Mutating a nanobody against a Deinococcus minor tail protein

The target is a minor tail protein from Deinococcus, possibly one domain of it: MAYEVSFQPSYDQFVLYDPHAPPNPEEAPLWDSPAEQNGLLSIRNTQLAVSCWDERDWTVTLFVGIEVFPGPPSPPLGEWPFHVEAALTVASGVLAVGDIMLMETPALCVPVPSGRVRLRIAGQPNPESGQRYVIQVWPES

The starting nanobody, numbered sequentially like the target, is: QVQLVESGGALVQPGGSLRLSCAASGFISSAVSLRWYRQAPGKEREWVAGMKVAFNSPSYEDSVKGRFTISRDDARNTVYLQMNSLKPEDTAVYYCNVRKAGDYWGQGTQVTVSS

A model of the two together, with the target as the first chain:
Amino acid sequence: MAYEVSFQPSYDQFVLYDPHAPPNPEEAPLWDSPAEQNGLLSIRNTQLAVSCWDERDWTVTLFVGIEVFPGPPSPPLGEWPFHVEAALTVASGVLAVGDIMLMETPALCVPVPSGRVRLRIAGQPNPESGQRYVIQVWPES
Amino acid sequence: QVQLVESGGALVQPGGSLRLSCAASGFISSAVSLRWYRQAPGKEREWVAGMKVAFNSPSYEDSVKGRFTISRDDARNTVYLQMNSLKPEDTAVYYCNVRKAGDYWGQGTQVTVSS
Repeated sequence: MAYEVSFQPSYDQFVLYDPHAPPNPEEAPLWDSPAEQNGLLSIRNTQLAVSCWDERDWTVTLFVGIEVFPGPPSPPLGEWPFHVEAALTVASGVLAVGDIMLMETPALCVPVPSGRVRLRIAGQPNPESGQRYVIQVWPES
Repeated sequence: QVQLVESGGALVQPGGSLRLSCAASGFISSAVSLRWYRQAPGKEREWVAGMKVAFNSPSYEDSVKGRFTISRDDARNTVYLQMNSLKPEDTAVYYCNVRKAGDYWGQGTQVTVSS
């Protein structure tokens, strides 16, 4: 099942998250942890932020595709300068894509298996002044 | 709640060099991008240089390309701007920016290029 959305991101990032997860005050906010790796991702239990390619000081349109699989798929075909795997807890069975400033109103909600899921995130610049990300989602076990 | 403090601004003759520093109270290795801006009197703040942390990829405004170099020291949580071949038109207050879930700004450091 494939889903697509486009939007203009705030602060050169987008978020993948369970929109129904309760807040966890014991987790550091996104990007406020010494465990962050090199600026690609900031990961928490129920949310993660993806650093986007930017074009200086102005935002371009992001194009984000999500496909849900019953198990680990083959990686997407083509050249992907950005390529990473992560995991999230999505207890609600809903995975959202959204803007860091507007997480209460997700750009897209995708039904996924309830529980722990694996994510493969691949990205490339969009030649039409946008950026494209393809996200593959499957249950962790 | 990241605080940024710039330093190294000075009065320098044309053709001179300066190195600006930006000390962060939080981790710069866990940021989306690191940036330098400047604002000359009577002008709008303009982007000078930036670095995408994920790709360790610097970029520069055309008028400073080849003269300015952005760099970082993750262990010291410090961003640098090496400025060479300075010109009077580089005179400005220089601001550090760290982009995380939002933007964090320093208060700026004055660079004056004058004979």

Every structure and binding outcome here comes from computation, not measurement.

The first variant changes Arg35 to Leu in the nanobody's CDR1, where the arginine forms a salt bridge with target Asp57. Is it predicted to bind better than the starting design, our reference?

Result: No, it is predicted to be worse. Leu35 makes no lasting contact, and new hydrogen bonds from other nanobody residues to target Asp12 do not compensate. This acidic patch probably needs a positive partner.

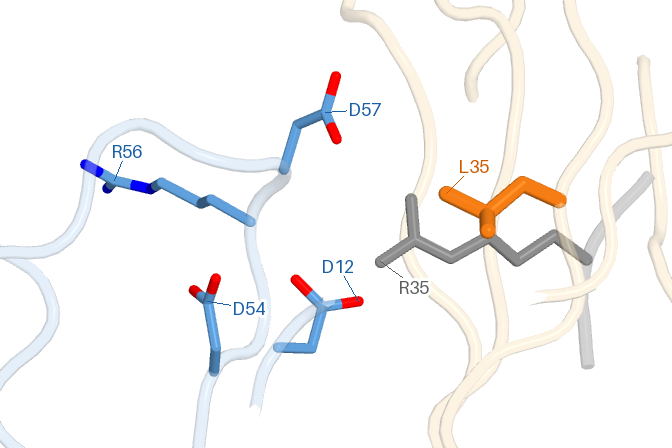
Arg35 to Leu near target Asp12, Asp54 and Asp57, with the old side chain gray, the new one orange and target residues blue. Each close-up shows one of several predicted models, with close polar atoms joined by dashes; the text goes by what most predictions agree on, which may be fewer bonds.

In CDR1, Ser30 hydrogen-bonds to the backbone of target Trp31 and touches Glu36, while Val32 rests against target Asp12, Trp31 and Ser51. Do Ser30 to Asn and Val32 to Met strengthen predicted binding?

Result: No, it becomes much weaker, and no reliable complex emerges. Methionine may be too long for valine's niche, though either mutation could be responsible.

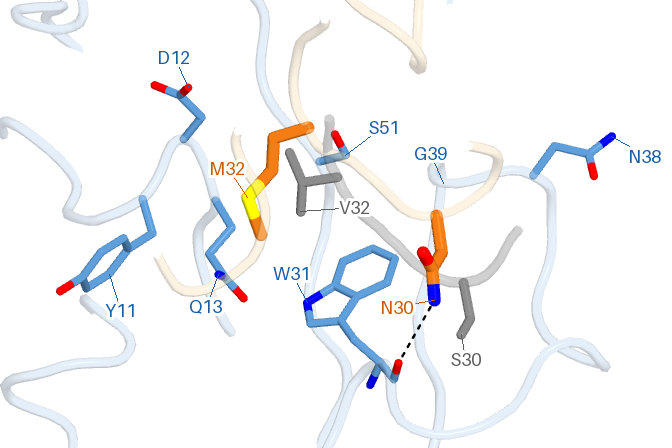
Val32 to Met and Ser30 to Asn near target Asp12, Trp31 and Ser51.

Now Ser30 to Val is paired with Lys52 to Arg in CDR2, where the lysine hydrogen-bonds to the backbone of target Cys52. Would this be expected to raise or lower binding?

Result: Neither; predicted binding is about unchanged, and the reference stays. Val30 touches target Trp31 and Glu36 but loses the hydrogen bond. Arg52 hydrogen-bonds to target Ser51 and the backbone of Cys52 and Trp53. Gain and loss may cancel.

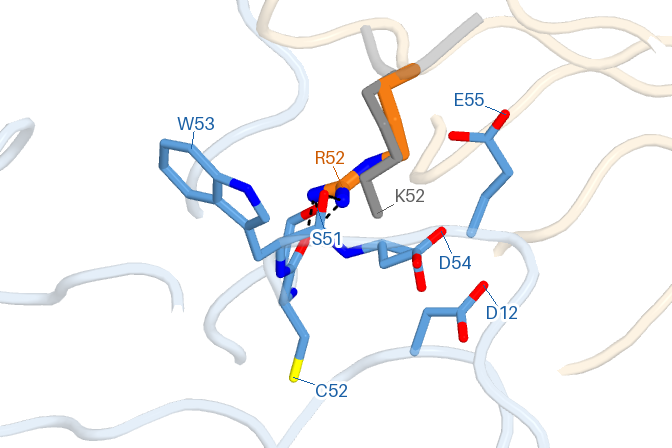
Lys52 to Arg near target Ser51, Cys52 and Trp53.

Arg99 in CDR3 lies against target Tyr11 and forms a salt bridge with Asp12, which the nanobody's Val32 also touches. Is a variant with Val32 to Ile and Arg99 to Lys predicted to be the better binder?

Result: No, it is predicted to be far worse, with no dependable placement on the target. Both mutations are conservative, so the fit around target Asp12 may be exacting, but their effects cannot be separated.

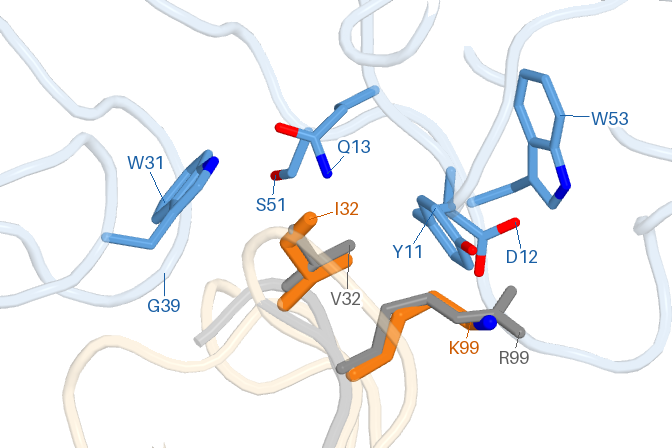
Val32 to Ile and Arg99 to Lys near target Tyr11, Asp12 and Trp31.

Phe27 in CDR1 covers target Ser33 and Pro34, and Gly102 in CDR3 grazes target Tyr11. Do Phe27 to Thr and Gly102 to Ala strengthen modelled binding?

Result: No, it weakens. Thr27 only brushes target Pro34, and Ala102 remains marginal. Losing an aromatic ring against proline is the likelier cause, although neither mutation is tested alone.

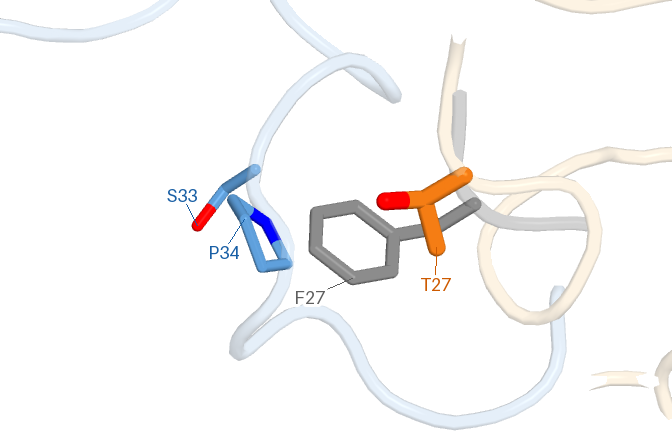
Phe27 to Thr near target Ser33 and Pro34.

Phe55 in CDR2 nestles against target Trp53 and Phe82. Would Phe55 to Val be expected to raise or lower binding relative to the reference?

Result: Lower it, most likely. Val55 still meets target Trp53 but no longer Phe82. Valine is hydrophobic too, yet apparently too short to span this aromatic patch.

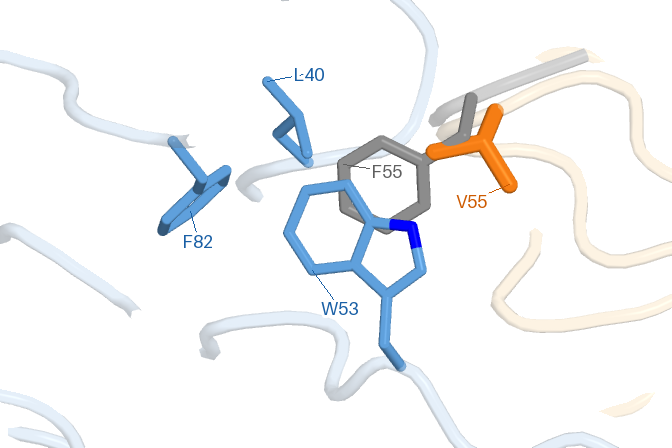
Phe55 to Val near target Leu40, Trp53 and Phe82.

Ala31 in CDR1 lightly touches target Trp31 and Gly39, and Ala101 in CDR3 sits against target Ile100. Is the variant with Ala31 to Val and Ala101 to Trp predicted to bind better?

Result: No, it is predicted to be far worse, and its binding position is uncertain. Branching at nanobody position 31 or a rigid ring at 101 could crowd the interface.

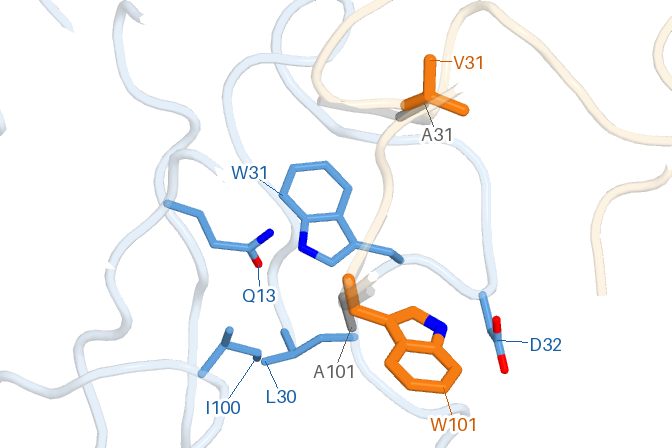
Ala101 to Trp and Ala31 to Val near target Leu30, Trp31 and Ile100.

Val53 in CDR2 makes only slight contact with target Asn38 and Gly39. Does Val53 to Gln strengthen predicted binding?

Result: No, it drops sharply, leaving no trustworthy complex. The faint original contacts do not explain this; perhaps valine supports the shape of CDR2 in a way that longer, polar glutamine cannot.

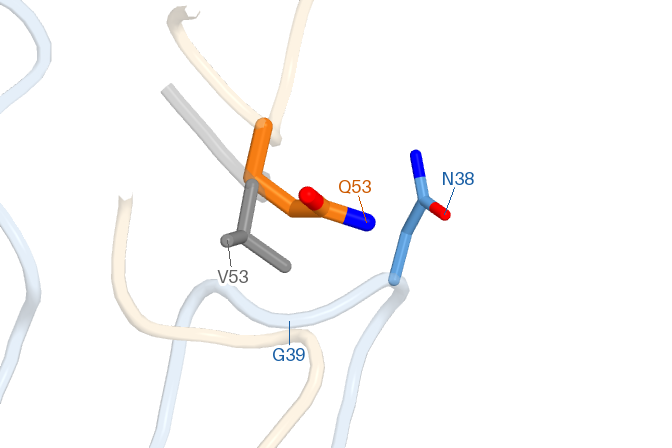
Val53 to Gln near target Asn38 and Gly39.

Asn56 in CDR2 has no persistent target contact, while Ala101 touches target Ile100. Would Asn56 to Gly with Ala101 to Tyr be expected to raise or lower binding?

Result: Lower it greatly, with no convincing arrangement predicted. Both variants with an aromatic residue at nanobody position 101 fare poorly, suggesting that rings fit badly, though here glycine could also loosen CDR2.

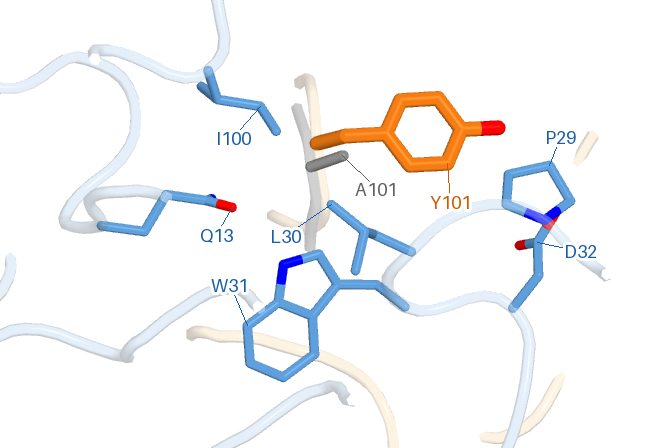
Ala101 to Tyr near target Leu30, Asp32 and Ile100.

The next variant combines Ser30 to Ala, at the hydrogen bond to target Trp31, with Ala101 to Arg, beside target Ile100. Is it predicted to be the better binder?

Result: Yes, it is predicted to be better and becomes the reference. Ala30 rests on target Trp31. Arg101 lies along target Pro29 and Leu30, hydrogen-bonds to the Leu30 backbone and forms a salt bridge with Asp32. A flexible, positive side chain seems to suit this loop, though Ala30 may share the credit.

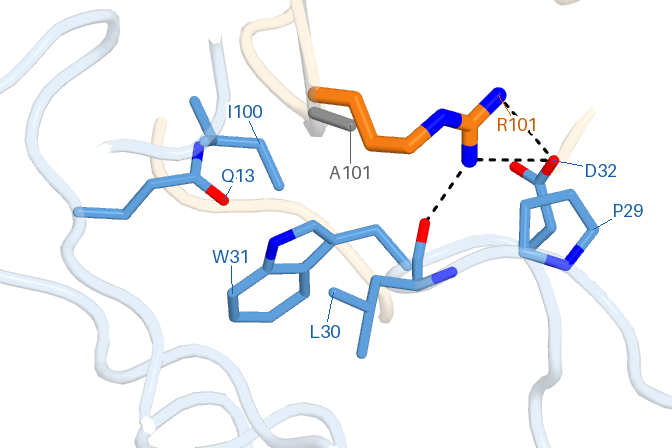
Ala101 to Arg near target Pro29, Leu30 and Asp32.

Ser59 in CDR2 skims target Glu55, and Arg101 holds target Leu30 and Asp32. Do Ser59 to Asn and Arg101 to Lys strengthen computed binding?

Result: No, it weakens. Asn59 just brushes target Arg56. Lys101 touches target Leu30 and Ile100 but lacks the hydrogen bond and salt bridge, suggesting that arginine's broad, forked tip matters beyond its charge.

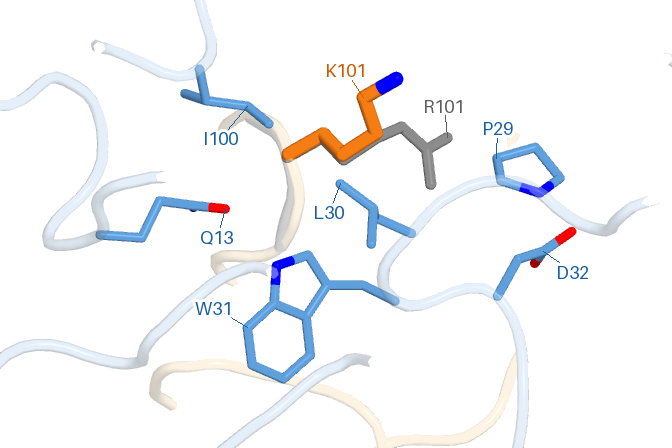
Arg101 to Lys near target Leu30, Asp32 and Ile100.

Arg35 in CDR1 pairs with target Asp57. Would Arg35 to Tyr be expected to raise or lower binding?

Result: Lower it substantially, and the model no longer settles on a complex. Like leucine, tyrosine cannot form the salt bridge, and its ring may also crowd the site.

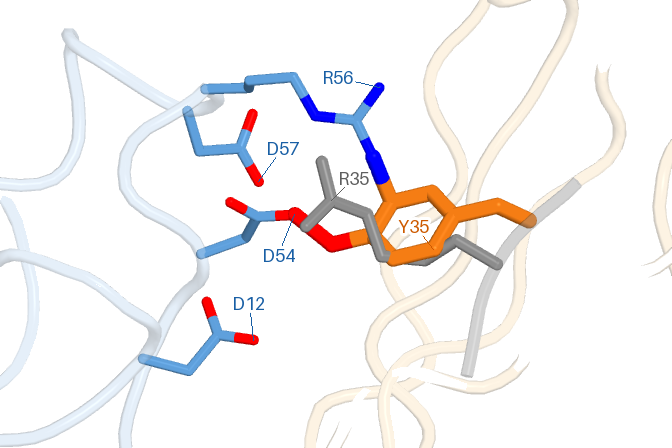
Arg35 to Tyr near target Asp12, Asp54 and Asp57.

Ser57 in CDR2 makes no stable contact. Lys100 in CDR3 hydrogen-bonds through its backbone to target Gln13, and both touches target Trp31 and bonds to its backbone. Is the variant with Ser57 to Glu and Lys100 to Ser predicted to bind better?

Result: Yes, it is predicted to be better, and the reference now carries both mutations. Glu57 grazes target Trp53, while Ser100 retains the Gln13 bond and touches Trp31. Backbone hydrogen bonds appear between nanobody Ser29 and target Ala35, and between nanobody Phe55 and target Asn38. The loops may seat more closely, through either mutation or both.

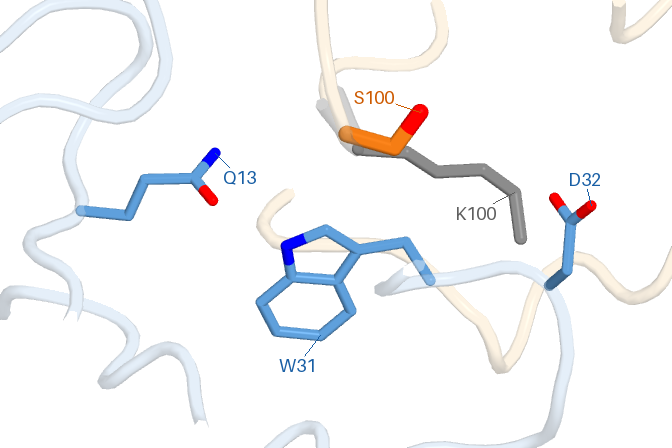
Lys100 to Ser near target Gln13, Trp31 and Asp32.

In CDR3, Ser100 bonds through its backbone to target Gln13, and Arg101 engages the target loop from Pro29 to Asp32. Do Ser100 to Pro and Arg101 to Lys strengthen predicted binding?

Result: No, it becomes much weaker, with no credible docking. Proline restricts the backbone and has no amide hydrogen to donate, so it may disrupt the Gln13 bond, compounding the likely cost of lysine.

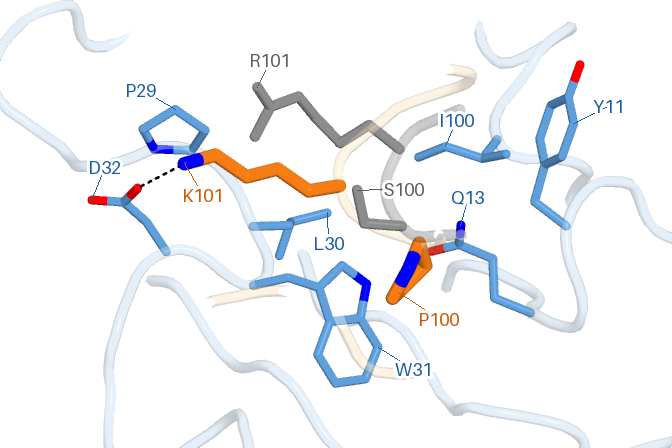
Arg101 to Lys and Ser100 to Pro near target Gln13, Trp31 and Asp32.

In the current reference, Lys52 in CDR2 hydrogen-bonds to target Ser51 and the Cys52 backbone. Would Lys52 to Arg alone be expected to raise or lower binding?

Result: Raise it, most likely, and the mutation is kept. Arg52 preserves those bonds, adds bonding to the backbone of target Ser51 and leans on Trp53. Nanobody Phe55 regains target Phe82, while nanobody Val32 leaves target Ser51. Arginine's extra donors probably help; earlier, Val30 or the different background may have masked this benefit.

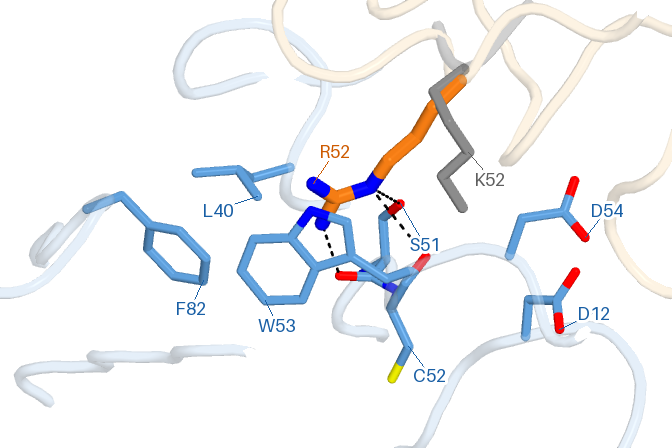
Lys52 to Arg near target Ser51, Cys52 and Trp53.

This variant is the best overall, predicted to bind far better than the start through a confidently modelled interface. It carries Ser30 to Ala, Lys52 to Arg, Ser57 to Glu, Lys100 to Ser and Ala101 to Arg: QVQLVESGGALVQPGGSLRLSCAASGFISAAVSLRWYRQAPGKEREWVAGMRVAFNEPSYEDSVKGRFTISRDDARNTVYLQMNSLKPEDTAVYYCNVRSRGDYWGQGTQVTVSS

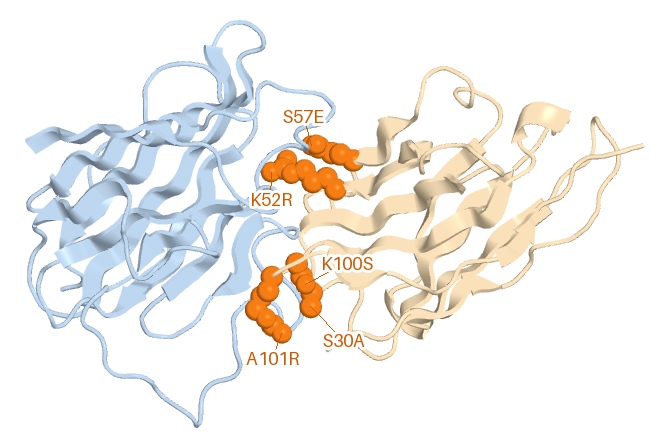
The final complex, with the target pale blue, the nanobody pale orange and side chains that differ from the start as orange spheres.

The predictions favor nanobody arginines facing the target's acidic residues and exposed backbone. In the final model, Arg35 pairs with target Asp12 and Asp54, Arg99 with Asp12 and Glu55, and Arg101 with Asp32, while Arg52 bonds to target Ser51 and Cys52. They also favor aromatic rings at nanobody Phe55, against target Leu40 and Phe82, and probably Phe27, against target Pro34. Compact Ala30, Val32 and Ser100 suit the surface around target Trp31, and nanobody Glu57 hydrogen-bonds to target Trp53.

On the nanobody, the predictions argue against leucine or tyrosine at 35, glutamine at 53 and valine at 55. Less certainly, because these come paired with other mutations, they disfavor larger residues at 31 and 32, lysine at 99 or 101, proline at 100 and aromatic rings at 101.